# Reshaping a helical minibinder against a Varibaculum DUF2505 protein

The starting design is a 68-residue minibinder whose two helices lie against a DUF2505 domain-containing protein from Varibaculum.

Target (possibly one domain of the protein): MREFQLEIQYPSSPEQVWAMLTNPDFLKFRFRQMPAFLGEVQLEKADSGIYISRATLKPHAWQELGRYAHLLPEELAIEIVETWVDNPAVPLIAEGSFQVNIASIPVTIKADSQLKYPENNRQETVRHLSGKLEVKLPFIGGKVEREILSRMQLLASAEEDAAASWLQSSAQ

Starting design: SEEERKVLKKALKKFMKKAIAEAAELDDDDSEEGEKVKKIFIAIRLFLDLFEFWVEYRRERERERERQ

Backbone model:
């Protein structure tokens, strides 16, 4: 198990970023940037006021590997769940969670999320993730955890790229 | 796009061969559990390498678009 922290910077006001993160069309757009087939994306607002989004990703073209395909797990689906609760009383705009699970694979990513703005700058918004990565594989779990952890900044950068593209095209 | 699909397919094949070679250096455990561990390792390595390649590929295409 390894702990991590990650920051994602958005070049837009908290209101615009909140609208983006709670828009299922952005969620679809963001995940289509991944080298994976996007399944269904669902966003719901529960009666408690919690926003819950669920997305499933299936790695691209594993069936196109021909004879190599038998060296991979038969069914692989990456489930990504995000939750948000808005918090209008403080510079903290929202808080929630981020979770990645993969069926039949002992990889778990769980994090707390915060959405806030820098002091005296309402034209920027920051998402902070603080969480745990665990790979329960005998002997090699720690090595795999290091490999995943070393790519966390790429995940942040990919989110920043998708958000910048979305916000630029939607600023009309 | 068809070009992006071709690029992705070529990268997938390259990274699959790399992942197989790395898995061959793991302990030789031919039990059912050992085979599952190798499959999981290959899948993770493949996706991580592909993700890293793809993020950089899309960034380079964005830079080219901005120059036009």
């Amino acid at each position: 198990m390894r702990e991590f922290q990650l920051e994602i910077q958005y070049p837009s006001s908290p209101e615009q970023v909140w609208a983006m993160l709670t828009n299922p069309d952005f969620l679809k757009f963001r995940f289509r940037q991944m080298p994976a087939f996007l399944g269904e994306v669902q966003l719901e607002k529960a009666d408690s006021g919690i926003y819950i989004s669920r997305a499933t990703l299936k790695p691209h073209a594993w069936q196109e590997l021909g004879r190599y395909a038998h060296l991979l797990p038969e069914e692989l689906a990456i489930e990504i769940v995000e939750t948000w609760v808005d918090n209008p009383a403080v510079p903290l705009i929202a808080e929630g969670s981020f979770q990645v699970n993969i069926a039949s694979i002992p990889v778990t990513i769980k994090a707390d999320s915060q959405l806030k703005y820098p002091e005296n700058n309402r034209q920027e918004t920051v998402r902070h993730l603080s969480g745990k990565l665990e790979v329960k594989l005998p002997f090699i779990g720690g090595k795999v955890e290091r490999e995943i952890l070393s790519r966390m900044q790429l995940l942040a950068s990919a989110e920043e790229d998708a958000a910048a593209s979305w916000l630029q095209s939607s600023a009309q | 796009s068809e070009e992006e699909r071709k690029v992705l397919k070529k990268a997938l094949k390259k990274f699959m061969k790399k992942a197989i070679a790395e898995a061959a250096e793991l302990d030789d455990d031919d039990s059912e559990e050992g085979e599952k561990v190798k499959k999981i390792f290959i899948a993770i390595r493949l996706f991580l390498d592909l993700f890293e390649f793809w993020v950089e590929y899309r960034r380079e295409r964005e830079r080219e678009r901005e120059r036009q």

Helix 1 rests on the target's stretch from H60 to L72. Helix 2 makes most of the interface, setting hydrophobic side chains against a target helix running from I140 to D161 and against neighboring loops. Salt bridges tie it to target E147, R151 and D161.

All structures and outcomes here are model predictions, and experiments might show something different. Each round makes substitutions in the incumbent, the best binder so far, and is judged against it.

## Round 1: I44F

Problem: Binder I44 packs against target I105 and V144. What happens when it becomes an aromatic ring?

Solution: The substitution is predicted to weaken binding and is dropped. F44 keeps V144 and reaches target E147 and I148, but leaves I105, while binder I40 loses target P106. The ring probably fits less well between the target's loop and helix.

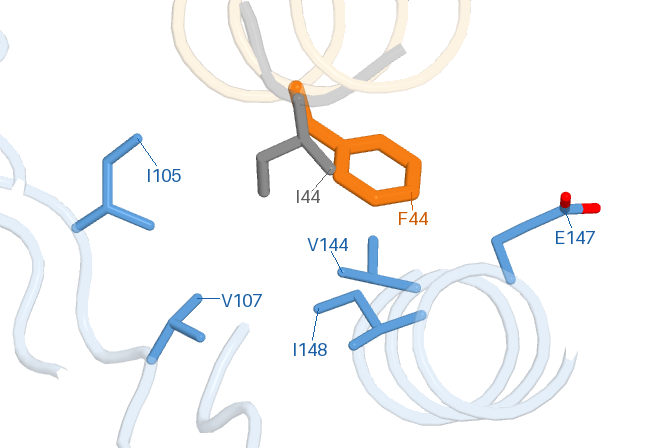
I44F near target I105, V144, E147 and I148, with the old side chain gray, the new one orange and target residues blue. Here and below, any dashes link polar atoms that lie close in one sampled model; the text counts only contacts that most of the models share.

## Round 2: L8I, L46F, F47I, V55A

Problem: Binder L8 touches target H60, L46 touches W62 and L72, F47 touches I78, and V55 grazes L154 and A158. How does this hydrophobic reshuffle fare?

Solution: The predicted effect is neutral, so the incumbent stays. I8 meets target P35, F46 meets L65 and L72, I47 meets F37, L76 and I78, and A55 meets L154. Gains and losses across the interface may cancel out.

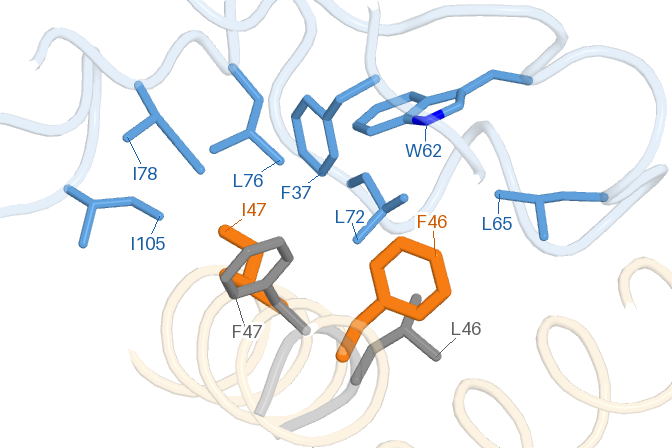
L46F and F47I among target F37, W62, L65, L72, L76 and I78.

## Round 3: E4D

Problem: Binder E4 has no lasting contact with the target. Does a shorter acid matter?

Solution: The variant performs about equally in silico and is not kept. D4 likewise finds no steady partner, and the charge is unchanged.

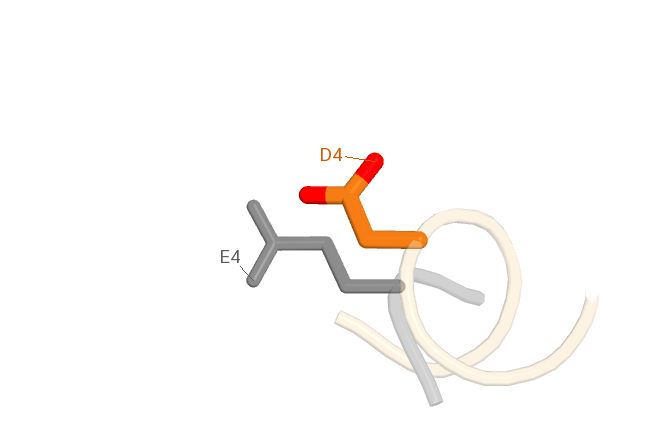
E4D, with no target residue near enough to draw.

## Round 4: L12F, L46V, D49E, L50K

Problem: Binder L12 rests on target A61 and L65, L46 on W62 and L72, and L50 on P35, while D49 pairs with R151. What do these four substitutions do together?

Solution: They are predicted to destabilize the complex severely and are discarded. E49 keeps the salt bridge, but F12 holds only L65, V46 loses steady contact, and K50 puts a charge against nonpolar P35. Lost hydrophobic packing is a plausible cause, though no single substitution can be blamed.

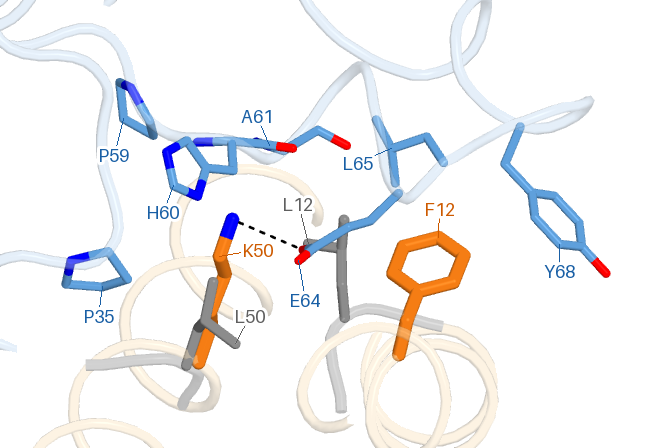
L12F and L50K near target P35, A61 and L65.

## Round 5: R45M

Problem: Binder R45 forms a salt bridge with target E147 and lies near the like-charged R151. How does an uncharged methionine compare?

Solution: R45M outperforms in silico and becomes the incumbent. M45 packs against E147, and binder F41 gains target K143 and V144. Relieving repulsion from R151 probably outweighs the lost salt bridge, so an ion pair is best judged together with the charges around it.

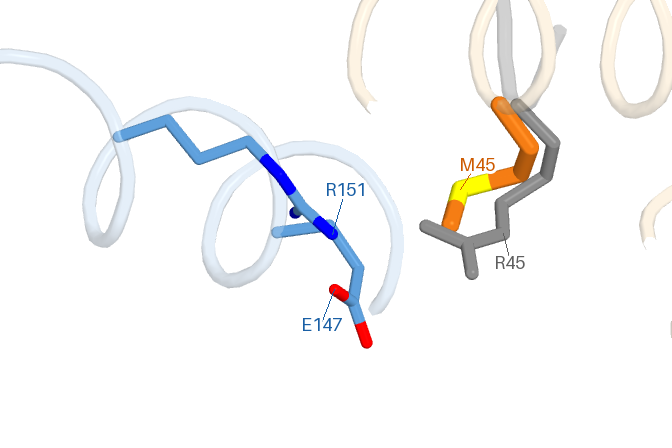
R45M beside target E147 and R151.

## Round 6: L8A, E33L, M45F, L46E

Problem: Binder L8 now touches target A36, M45 touches E147, and L46 touches W62 and L72, while E33 has no regular partner. What follows from replacing all four?

Solution: The predicted effect is strongly negative, and the set is rejected. The variant cannot be placed reliably on the target, so its contacts are unknown. An acid at the hydrophobic site of position 46 could be costly, but that remains a guess.

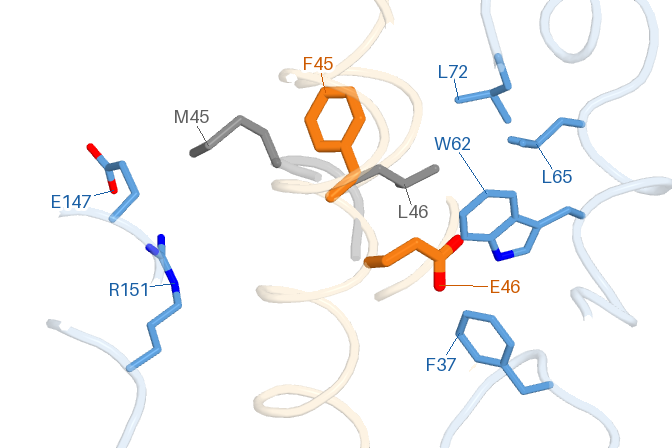
L46E and M45F overlaid on the incumbent's pose, near target W62, L72, E147 and R151.

## Round 7: L12M, V37I, A43I, L46Y

Problem: In the incumbent, binder L12 contacts target W62, V37 contacts P138 and I140, A43 contacts P73, and L46 contacts W62 and L72. How do longer or bulkier side chains fare?

Solution: The set is predicted to strengthen binding, and all four join R45M in the new incumbent. M12 spans target A36, E64 and L65, I37 keeps its partners, I43 adds L72 and I105, and Y46 moves to L65. Binder F47 also gains target L72 and L76. Fuller hydrophobic packing likely helps, though the credit belongs to the group.

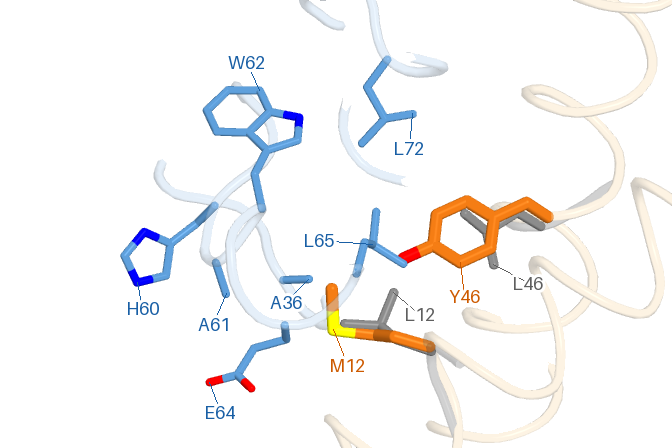
L12M and L46Y near target A36, W62, E64, L65 and L72.

## Round 8: M12I, K13F, W54I, R59K

Problem: Binder M12 lies on target A36, E64 and L65, and K13 brushes the latter two. W54 rests on target P35, and R59 pairs with D161. What does this combination do?

Solution: It underperforms in silico, leaving the incumbent in place. I12 touches target W62 and L65, F13 touches L65 and Y68, and I54 stays on P35. K59 trades the salt bridge for a hydrogen bond to target S157. That trade or the shorter reach at position 12 may contribute, but neither is tested alone.

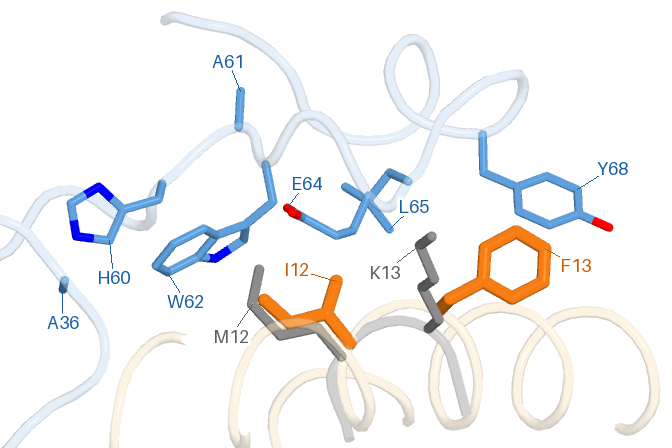
M12I and K13F near target A36, W62, E64, L65 and Y68.

## Round 9: K6R

Problem: Binder K6 makes no steady target contact. Does arginine behave differently?

Solution: Predicted binding is essentially unchanged, and K6 stays. R6 carries the same charge and also remains unengaged, although binder L8 picks up target P35.

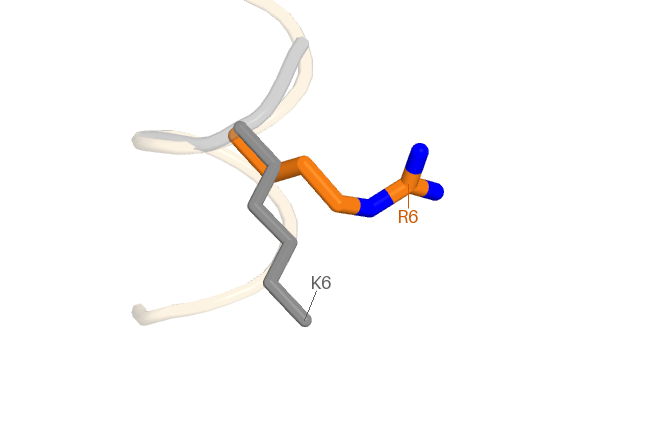
K6R, with no target residue within drawing range.

## Round 10: F41Y

Problem: Binder F41 covers target I140, K143 and V144. What does adding a hydroxyl do?

Solution: The predicted effect is negligible, so F41 remains. Y41 covers the same residues, suggesting that the shared ring does the work.

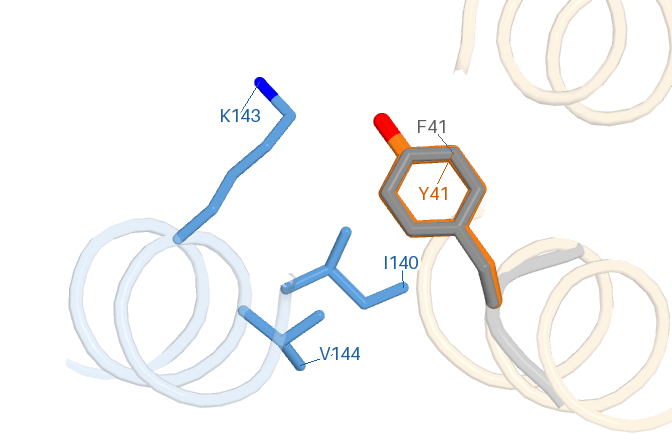
F41Y against target I140, K143 and V144.

## Round 11: F47M

Problem: Binder F47 sits among target F37, L72 and L76. How does a flexible chain compare with the ring?

Solution: The two come out about level in silico, and F47 is retained. M47 holds only target F37. The contacts do not explain why losing both leucines costs so little.

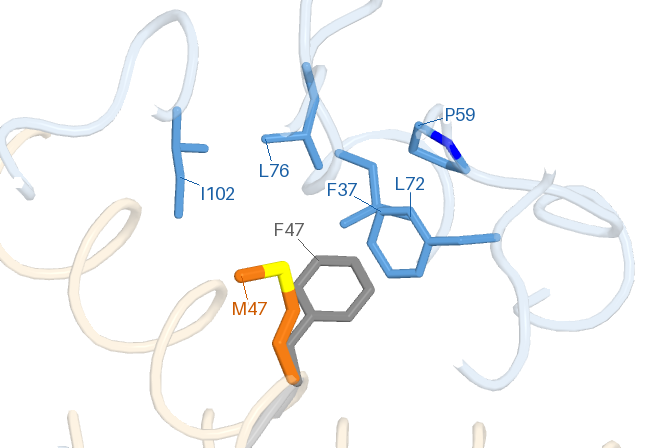
F47M among target F37, L72 and L76.

## Round 12: K39R

Problem: Binder K39 leans on target L71. What changes with arginine?

Solution: The complex is predicted to be about as stable, and the incumbent stands. R39 keeps the packing and hydrogen-bonds to the backbone of target H70 and L71, while binder M16 loses L71. These changes may offset each other.

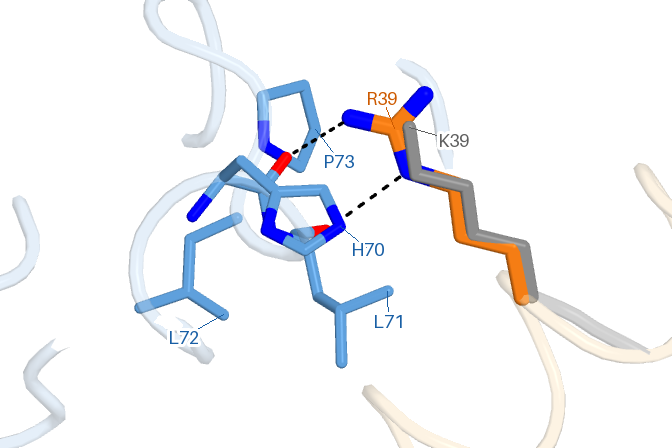
K39R beside target H70, L71, L72 and P73.

## Round 13: M16L, K39F, I40S, L48W

Problem: Binder M16 touches target L65, Y68 and L71, and K39 shares L71. I40 touches target I105, P106 and L137, and L48 touches E147, I148 and R151. How does the design respond to these four substitutions?

Solution: It underperforms by a wide margin in silico, and none is kept. No trustworthy binding arrangement emerges. Small, polar S40 might leave a hydrophobic patch uncovered and W48 might crowd the target helix, but the causes cannot be separated.

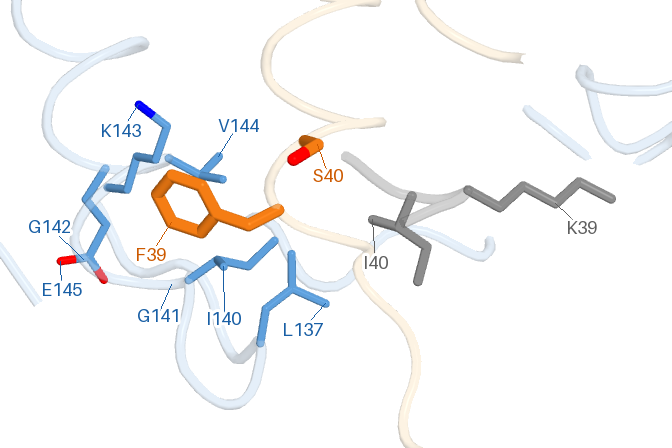
I40S and K39F overlaid on the incumbent's pose, with target L137, I140, K143 and V144 among the residues drawn.

## Round 14: I20V

Problem: Binder I20 packs against target Y68 and L71. Does removing one carbon matter?

Solution: Predicted binding hardly moves, so I20 stays. V20 keeps only Y68, and binder M16 shifts from target L71 to L72, which may compensate.

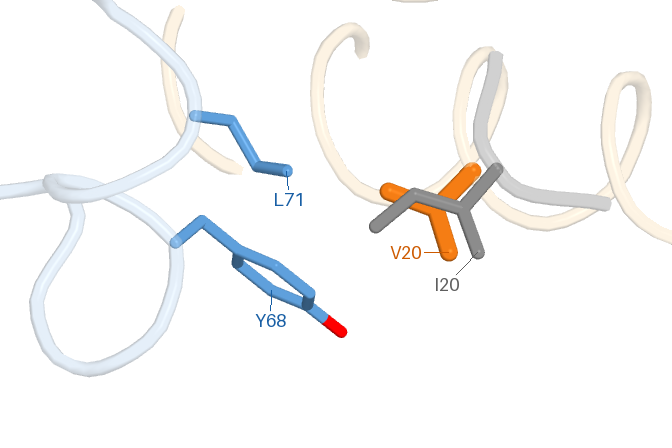
I20V next to target Y68 and L71.

## Round 15: L48F

Problem: Binder L48 nestles against target E147, I148 and R151. What does phenylalanine do here?

Solution: L48F is predicted to destabilize the complex and is set aside. F48 keeps I148 and R151 but loses E147. Leucine's shape probably suits this stretch of helix better than a rigid ring.

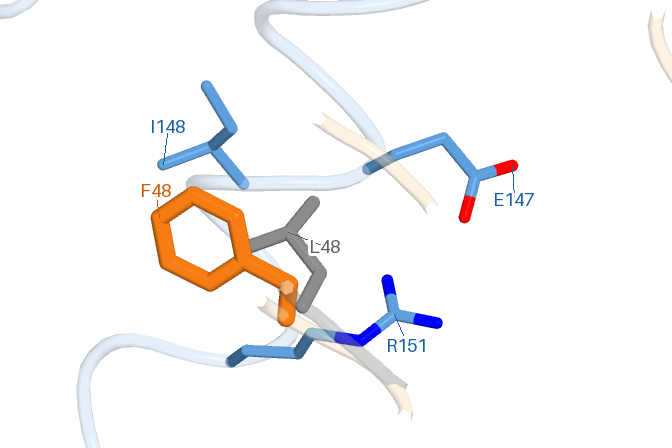
L48F against target E147, I148 and R151.

## Round 16: E4D

Problem: Binder E4 still lacks a steady partner. How does aspartate fare in the present incumbent?

Solution: Again the predicted effect is neutral and E4 is kept. D4 makes no lasting contact, as expected for a position outside the interface.

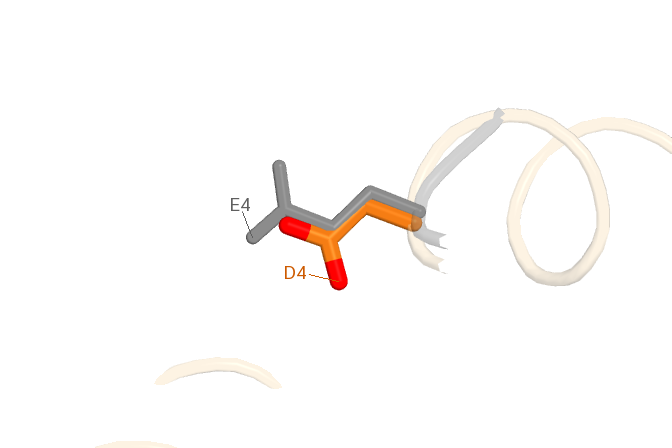
E4D, shown without target residues because none is close enough.

## Round 17: R5N, F41T, L48K, F51L

Problem: Binder R5 now has no steady contact. F41 covers target I140, K143 and V144, L48 meets E147, I148 and R151, and F51 meets M34, L154, L155 and A158. What comes of substituting all four?

Solution: Together they are predicted to weaken binding and are not adopted. N5 skims target W62, and T41 only grazes I140. K48 forms a salt bridge with target E147, but loses I148 and sits near positive R151. L51 gains target P35 while losing L154 and A158. Thinner packing and charge repulsion may both contribute.

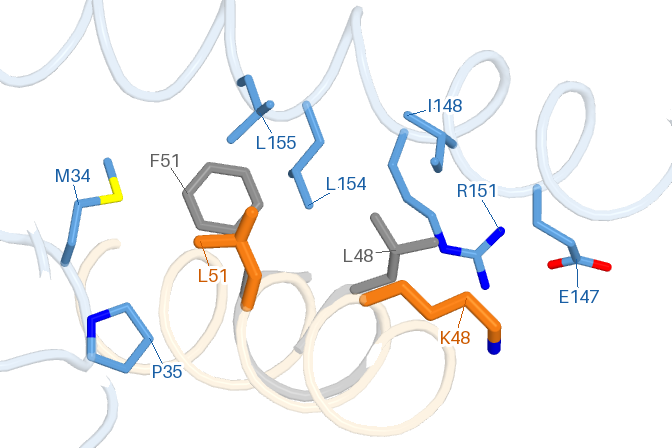
F51L and L48K near target M34, P35, E147, I148, R151, L154 and L155.

## What this target wants from a binder

The best design overall comes from round 7 and carries L12M, V37I, A43I, R45M and L46Y. It outperforms the start in silico, with a confidently predicted interface.

Final design: SEEERKVLKKAMKKFMKKAIAEAAELDDDDSEEGEKIKKIFIIIMYFLDLFEFWVEYRRERERERERQ

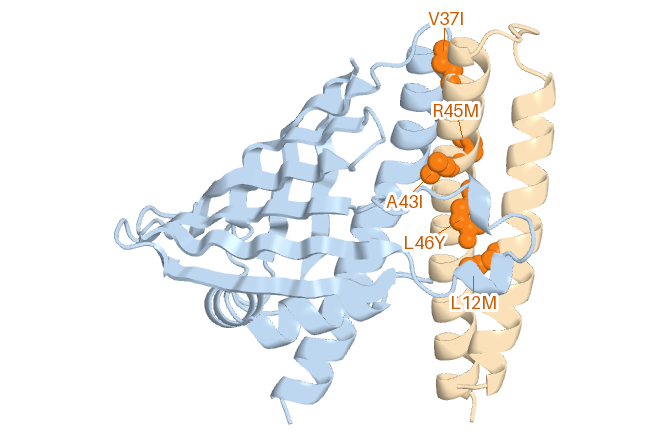
The final complex, with the target pale blue, the binder pale orange and side chains that differ from the start as orange spheres.

The predictions favor a broad hydrophobic face on helix 2. Binder I37, I40, I43 and I44 cover the target surface around I105, P138 and V144, and F41 (or tyrosine), L48 and F51 follow the target helix. Binder Y46 and F47 meet target L65, F37 and L76, while M12, M16 and I20 on helix 1 cover L65, Y68 and L71. Fuller side chains at 12, 37, 43 and 46 are favored as a group.

Near target R151, the predictions favor uncharged methionine over arginine at binder position 45, with D49 and E52 supplying salt bridges. Binder R59 pairs with target D161, though these bridges are never tested alone.

They disfavor phenylalanine at binder positions 44 and 48. Small or charged residues at 40, 41, 46, 48 and 50 also look risky, although that evidence comes only from combined substitutions. Conservative changes at 4, 6, 20, 39 and 47 make little predicted difference.